Engineer: The target is argininosuccinate lyase from Alphaproteobacteria.

Target sequence: MKTFLTAASAAALLAFQAPAHAEDLEFLLVNDSSADLVEFNVSPASSDDWEGNLMEGGYLAPGYEIGVLIADGATTCVYDIRGSFADGSEAEDYGLDLCDLGEYTFTD

Starting minibinder: PPRVPPGENEDGIRLFFRVPNVSEEEVARLPNGSIEFEDDDGNDYELRYDKDKNIVYLFYIDPDTGDKKLVAFLPAPPQ

Predicted structure:
């Protein structure tokens, strides 16, 4: 399923590659809003619940970025993202393909 | 680039600071102090570890004054 090598190679290269195992996903989370990001959740789109608050005990100021590592062993690329901000606002984004995403940005 | 907090989590999703232009060996010494680094855009930062609270702080360093502004922080994994 996650055999991106098959898509990238001409002919025989990928014939000896195993189908992709779940690889860790990494992207940058950018706070391009006007308020501190104080809660951040990421969850597989198949999940009915948000996982834990990844920002618990922390925050990310406007204009700055932080890395996100997804090392949950899942084979899915599709996740939901939620952020909560110090001004009381909230943003949610569903059905994101995090296998292709290098960066996710919260904006006002 | 090295990640702070360091190491890999076999099961889960986590946040981390990217620490470009600093070796893994230098990052591993963070529990004993702080690390300064420069991002790819030329901005200077300091990571500082608070042993009592087990928190990593990220400061931006003003290039004109040297003043440090706290811009993010994350809990570190338990020892």
């Amino acid at each position: 399923m996650k055999t991106f090598l098959t898509a990238a190679s001409a002919a025989a290269l990928l014939a000896f590659q195993a189908p992709a195992h779940a690889e860790d996903l990494e992207f940058l989370l950018v706070n391009d809003s006007s308020a501190d990001l104080v809660e951040f959740n990421v969850s597989p789109a198949s999940s009915d619940d948000w996982e834990g608050n990844l920002m618990e005990g922390g925050y990310l100021a406007p204009g700055y970025e932080i890395g996100v590592l997804i090392a949950d062993g899942a084979t899915t690329c599709v996740y939901d993202i939620r952020g909560s901000f110090a001004d009381g606002s909230e943003a949610e984004d569903y059905g994101l393909d995090l296998c292709d995403l290098g960066e996710y940005t919260f904006t006002d | 680039p090295p990640r702070v907090p360091p190491g890999e989590n076999e099961d889960g999703i986590r946040l981390f600071f990217r620490v470009p232009n600093v070796s893994e060996e230098e990052v591993a010494r963070l529990p004993n102090g702080s690390i300064e680094f420069e991002d790819d855009d030329g901005n200077d930062y300091e990571l500082r570890y608070d042993k009592d609270k087990n928190i990593v702080y990220l400061f931006y360093i003003d290039p004109d004054t040297g003043d440090k502004k706290l811009v993010a922080f994350l809990p570190a994994p338990p020892q």

Analyst: Every structure and binding outcome here comes from a prediction model, not from measurement.

Engineer: The first step is F17Y/Y45K. Binder Phe17 rests on target Ile66, and binder Tyr45 on target Tyr64. What happens?

Analyst: A predicted loss, so the start remains the incumbent. The lysine still meets Tyr64, but the new tyrosine only grazes target Glu65 and Ile66. Looser packing may contribute, though neither substitution is isolated.

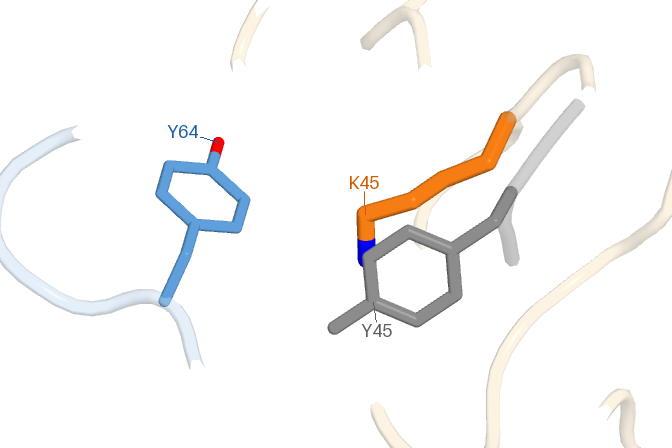
Y45K beside target Tyr64, with the old side chain gray, the new one orange and target residues blue. In every panel, a dashed line is a polar contact in that particular model; a bond that most other predictions lack is treated as absent in the text.

Engineer: And F16Y/V71L? Binder Phe16 covers target Glu26, Gly67, Val68 and Leu69, while binder Val71 touches target Tyr64 and pairs backbones with Ala61.

Analyst: It is inferior by the score. The new tyrosine hydrogen-bonds to Glu26 and the leucine keeps valine's contacts. However, binder Tyr60 leaves Tyr64, and binder Phe73 loses its backbone bond to target Tyr59. Leucine may displace its neighbours.

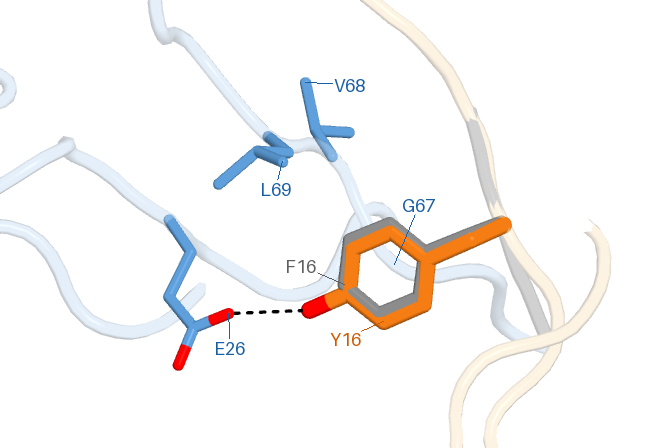
F16Y against target Glu26, Gly67, Val68 and Leu69.

Engineer: What about F16R/F17Y, replacing both rings that lie along the target's Ile66 to Leu69 strand?

Analyst: The predicted loss is large. The binder cannot be placed reliably, so its contacts are unknown. Arginine may be a poor replacement for a flat, nonpolar ring there.

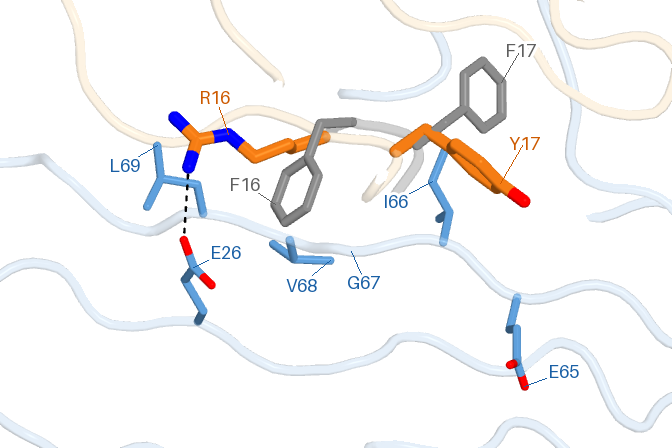
F16R/F17Y with target Glu26 and Glu65 through Leu69.

Engineer: Next is R14H/V71L. Binder Arg14 meets target Leu69 through packing and a backbone bond; the valine sits against target Tyr64.

Analyst: This scores as inferior to the incumbent. Histidine keeps only the backbone bond. Binder Tyr60 and Phe73 lose the same contacts as with the previous V71L, which casts suspicion on leucine.

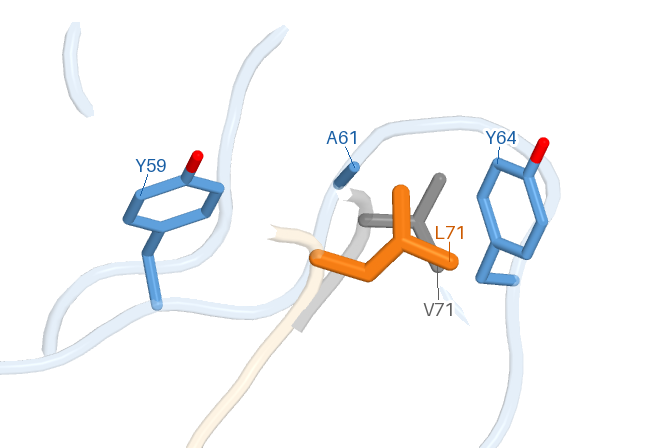
V71L among target Tyr59, Ala61 and Tyr64.

Engineer: How does E10D/R14A fare? Binder Glu10, in a loop, brushes target Ala71, and the arginine lies on target Leu69.

Analyst: About level, and the incumbent stays. Aspartate remains peripheral, while alanine gives up the packing but holds the backbone bond. That suggests the side chain at binder position 14 is dispensable.

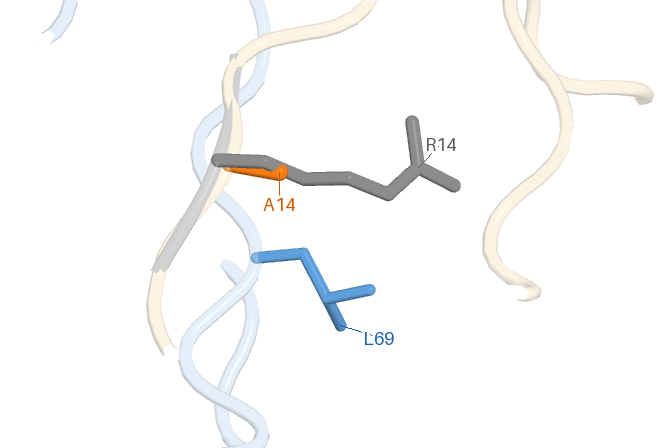
R14A next to target Leu69.

Engineer: Then I13L/F16E? Binder Ile13 nestles among target Val42, Leu54 and Ile70, and the phenylalanine spans target Glu26 and Gly67 through Leu69.

Analyst: The pair brings a predicted loss. Leucine retains all three partners, but glutamate lets go of Val68 and Leu69 and puts negative charge near Glu26. Repulsion and lost packing are the likely costs.

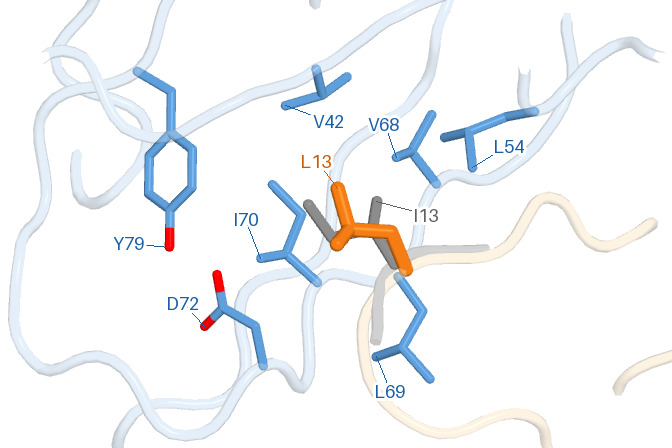
I13L with target residues including Val42, Leu54 and Ile70.

Engineer: Consider R18H/V71S. Binder Arg18 forms a salt bridge with target Glu26 and touches Leu28; the valine adjoins target Tyr64.

Analyst: By the score, it is inferior. Histidine offers just a hydrogen bond to Glu26. Serine hydrogen-bonds to Tyr64, but binder Tyr45 and Tyr60 both leave that ring. The new bonds apparently fail to repay the lost contacts.

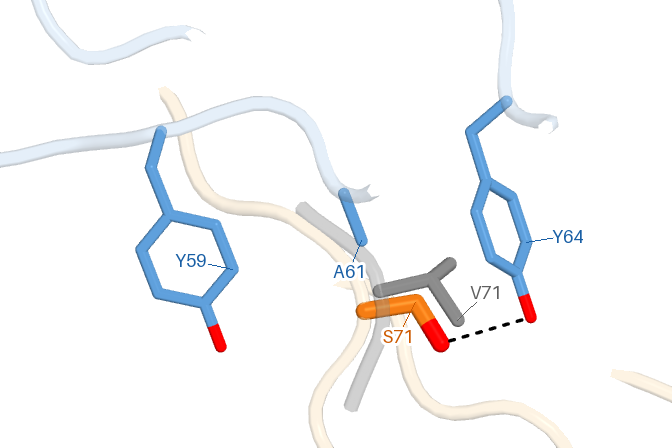
V71S near target Tyr59, Ala61 and Tyr64.

Engineer: And R18Y/V71Y, at those same sites facing target Glu26, Leu28 and Tyr64?

Analyst: Another predicted loss. Binder Tyr18 keeps Leu28 but trades the salt bridge for a hydrogen bond. Binder Tyr71 lies against target Ala61 and Tyr64, while binder Tyr60 again loses Tyr64, perhaps because its packing depends on valine's shape.

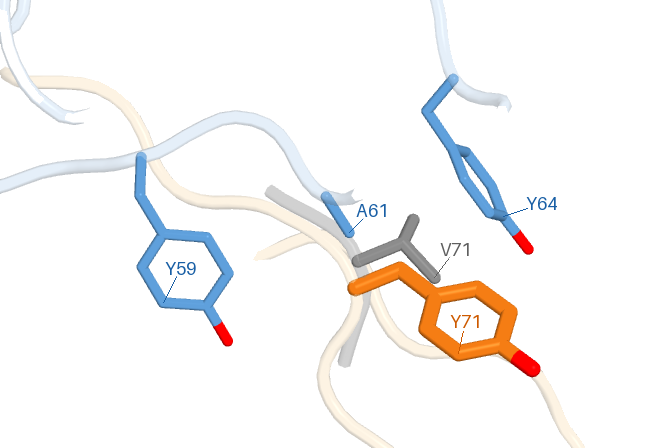
V71Y alongside target Tyr59, Ala61 and Tyr64.

Engineer: What of I13M/R14W? The isoleucine contacts target Val42, Leu54 and Ile70, and the arginine target Leu69.

Analyst: Essentially a tie, so neither is kept. Methionine holds those partners and reaches target Asp72; tryptophan covers Leu69 and adds target Ala71. Both positions seem tolerant, and extra contact need not help.

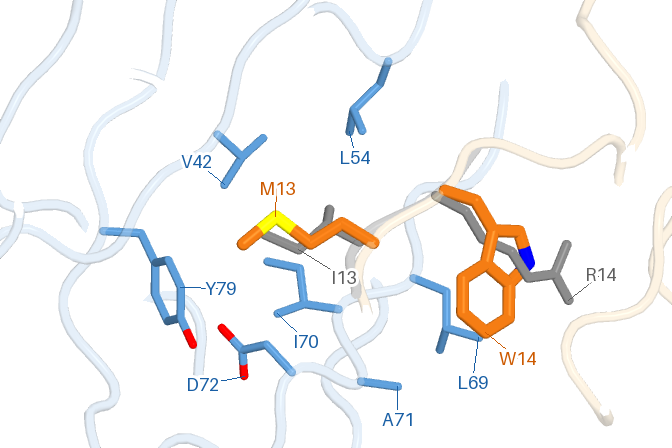
I13M/R14W with target residues including Val42, Leu54 and Leu69 through Asp72.

Engineer: Now Y45F/L70E. Binder Tyr45 touches target Tyr64, and binder Leu70 leans on target Tyr59, also bonding to it through the backbone.

Analyst: A predicted gain, making this the incumbent. Phenylalanine stays on Tyr64, and glutamate both packs against Tyr59 and hydrogen-bonds to it. A carboxylate may suit that tyrosine's polar edge, or shedding the binder's hydroxyl may help; the credit cannot be divided.

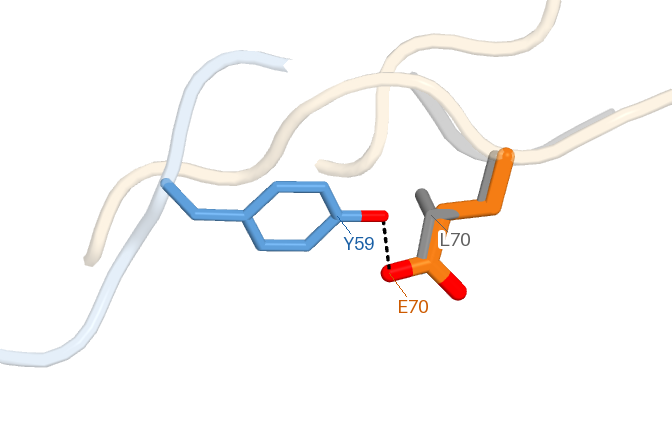
L70E beside target Tyr59.

Engineer: On that background, E8D/L15E? Binder Glu8 has no lasting contact, while binder Leu15 sits among target Phe40, Leu54, Met55, Ile66 and Val68.

Analyst: The variant is inferior by the score. Aspartate finds no steady partner, and the new glutamate retains only Leu54 and Ile66. Burying a charge in this hydrophobic pocket is probably costly.

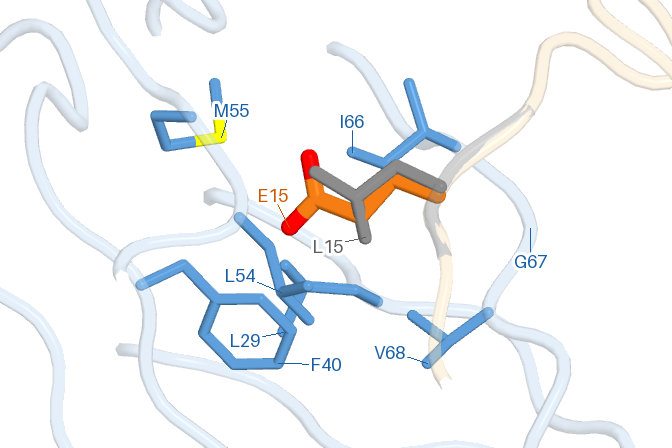
L15E amid target residues including Phe40, Leu54, Met55, Ile66 and Val68.

Engineer: How about L15W/R18Y? The leucine fills that pocket, and in this incumbent the arginine rests on target Leu28.

Analyst: It gives a predicted loss. Tyrosine keeps Leu28 and hydrogen-bonds to target Glu26, but tryptophan merely skims the pocket. It is plausibly too bulky, so being hydrophobic may not suffice.

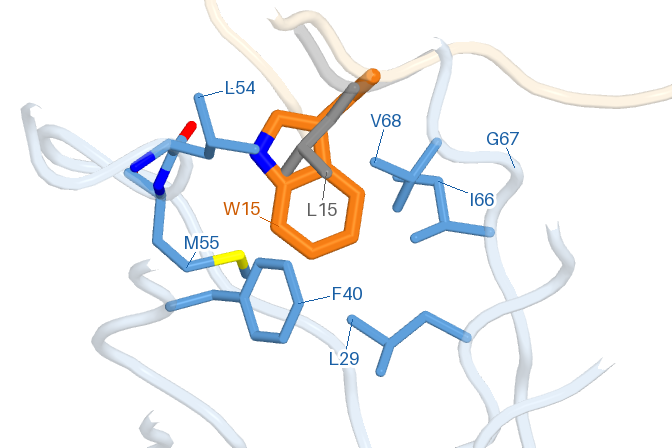
L15W with target residues including Phe40, Leu54, Met55, Ile66 and Val68.

Engineer: Take R14Q/V71M, where the old side chains touch target Leu69 and Tyr64, respectively.

Analyst: Far inferior by the score. Both backbone bonds survive, but both packing contacts vanish, with methionine settling on target Ala61. Binder Pro75 also leaves target Glu56. Since binder position 14 tolerates alanine and tryptophan, methionine is the likelier cause, though the contacts hardly explain so large a drop.

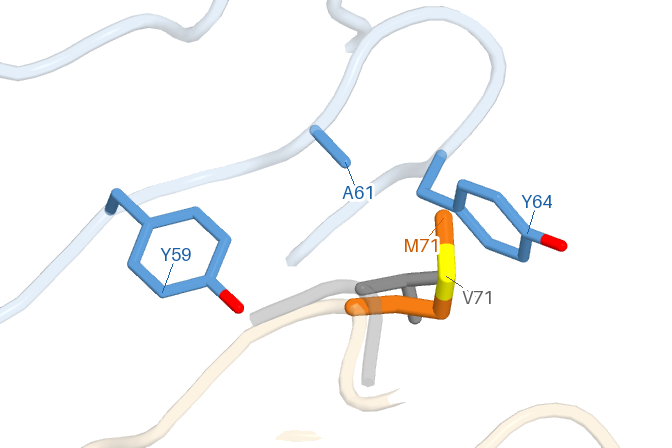
V71M by target Tyr59, Ala61 and Tyr64.

Engineer: What does N9Y/A72Y do? Binder Asn9 contacts target Asp24, and binder Ala72 faces target Leu60.

Analyst: It produces a large predicted loss, with no trustworthy arrangement of the complex. Tyrosine may not fit where alanine's methyl sits, although N9Y could also be responsible.

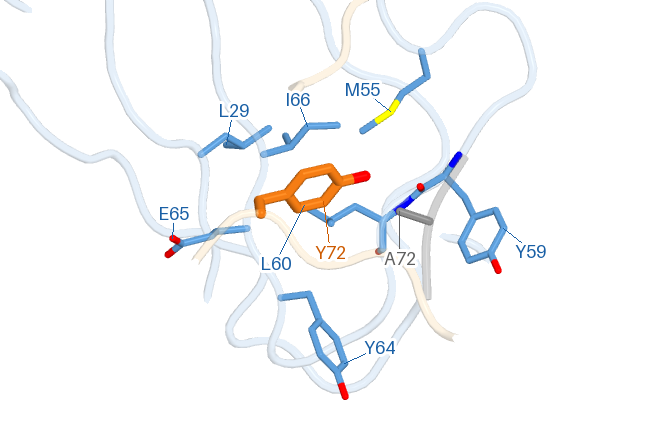
A72Y overlaid on the incumbent's pose, with target residues including Met55, Leu60, Tyr64 and Ile66.

Engineer: And D11S/P31W? Binder Asp11 grazes target Ala71 from a loop, and binder Pro31, in the helix, has no stable target partner.

Analyst: This one is superior by the score and becomes the incumbent. Serine still only grazes Ala71, tryptophan makes no steady contact, and binder Gly12 loses a backbone bond to target Asp72. The contacts leave the result unexplained.

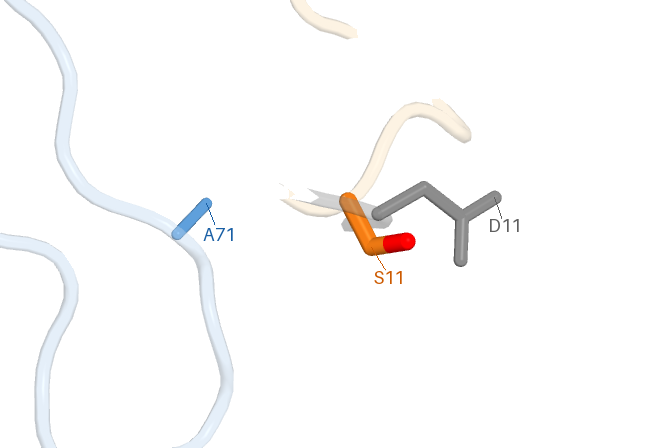
D11S near target Ala71.

Engineer: What about P6V/F73M? Binder Pro6 lacks a regular contact; binder Phe73 lies over target Gly57, Gly58 and Tyr59.

Analyst: There is a predicted gain, and both substitutions are kept. Valine brushes target Ile66. Methionine releases Gly57 but keeps Gly58 and Tyr59, including the backbone bond. Binder Asn9 gains target Gly52 and Leu54, so a local shift may help. Yet binder Glu10 nears like-charged target Glu51, and binder Gly12 and Glu70 lose backbone bonds, leaving the cause uncertain.

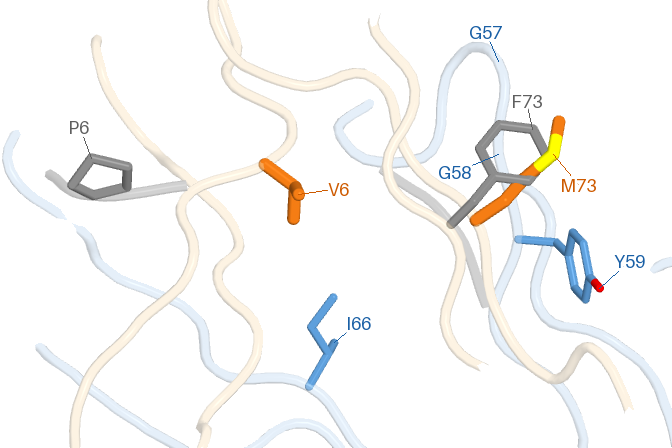
P6V/F73M with target Gly57, Gly58, Tyr59 and Ile66.

Engineer: Which design ranks highest overall?

Analyst: The one carrying P6V/D11S/P31W/Y45F/L70E/F73M. It is far superior to the start by the score, and its interface is confidently predicted.

Its sequence: PPRVPVGENESGIRLFFRVPNVSEEEVARLWNGSIEFEDDDGNDFELRYDKDKNIVYLFYIDPDTGDKKEVAMLPAPPQ

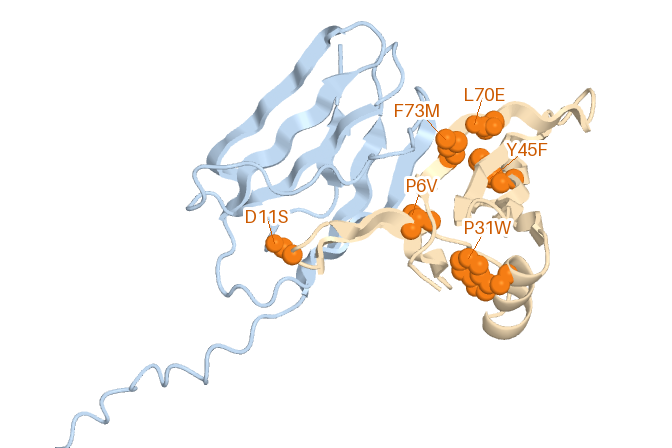
The final complex, with the target pale blue, the binder pale orange and side chains that differ from the start as orange spheres.

Engineer: So what does this target want from a binder?

Analyst: The predictions favor two binder strands making backbone bonds: positions 14 and 16 with target Leu69 and Gly67, and positions 71 and 73 with target Ala61 and Tyr59. Because substitutions come in pairs, the side-chain preferences are inferences.

On the first strand, they favor leucine at 15 for the hydrophobic pocket, phenylalanine at 16 and 17, an aliphatic residue at 13, and arginine at 18, within reach of target Glu26 or Glu65. Position 14 appears permissive.

On the second, they favor compact Val71 and Ala72, with binder Phe45 and Tyr60 helping to enclose target Tyr64, and binder Glu70 and Met73 against target Tyr59.

They disfavor charge at binder positions 15 and 16, large rings at 15 and 72, and replacements at 71 that loosen the packing around target Tyr64.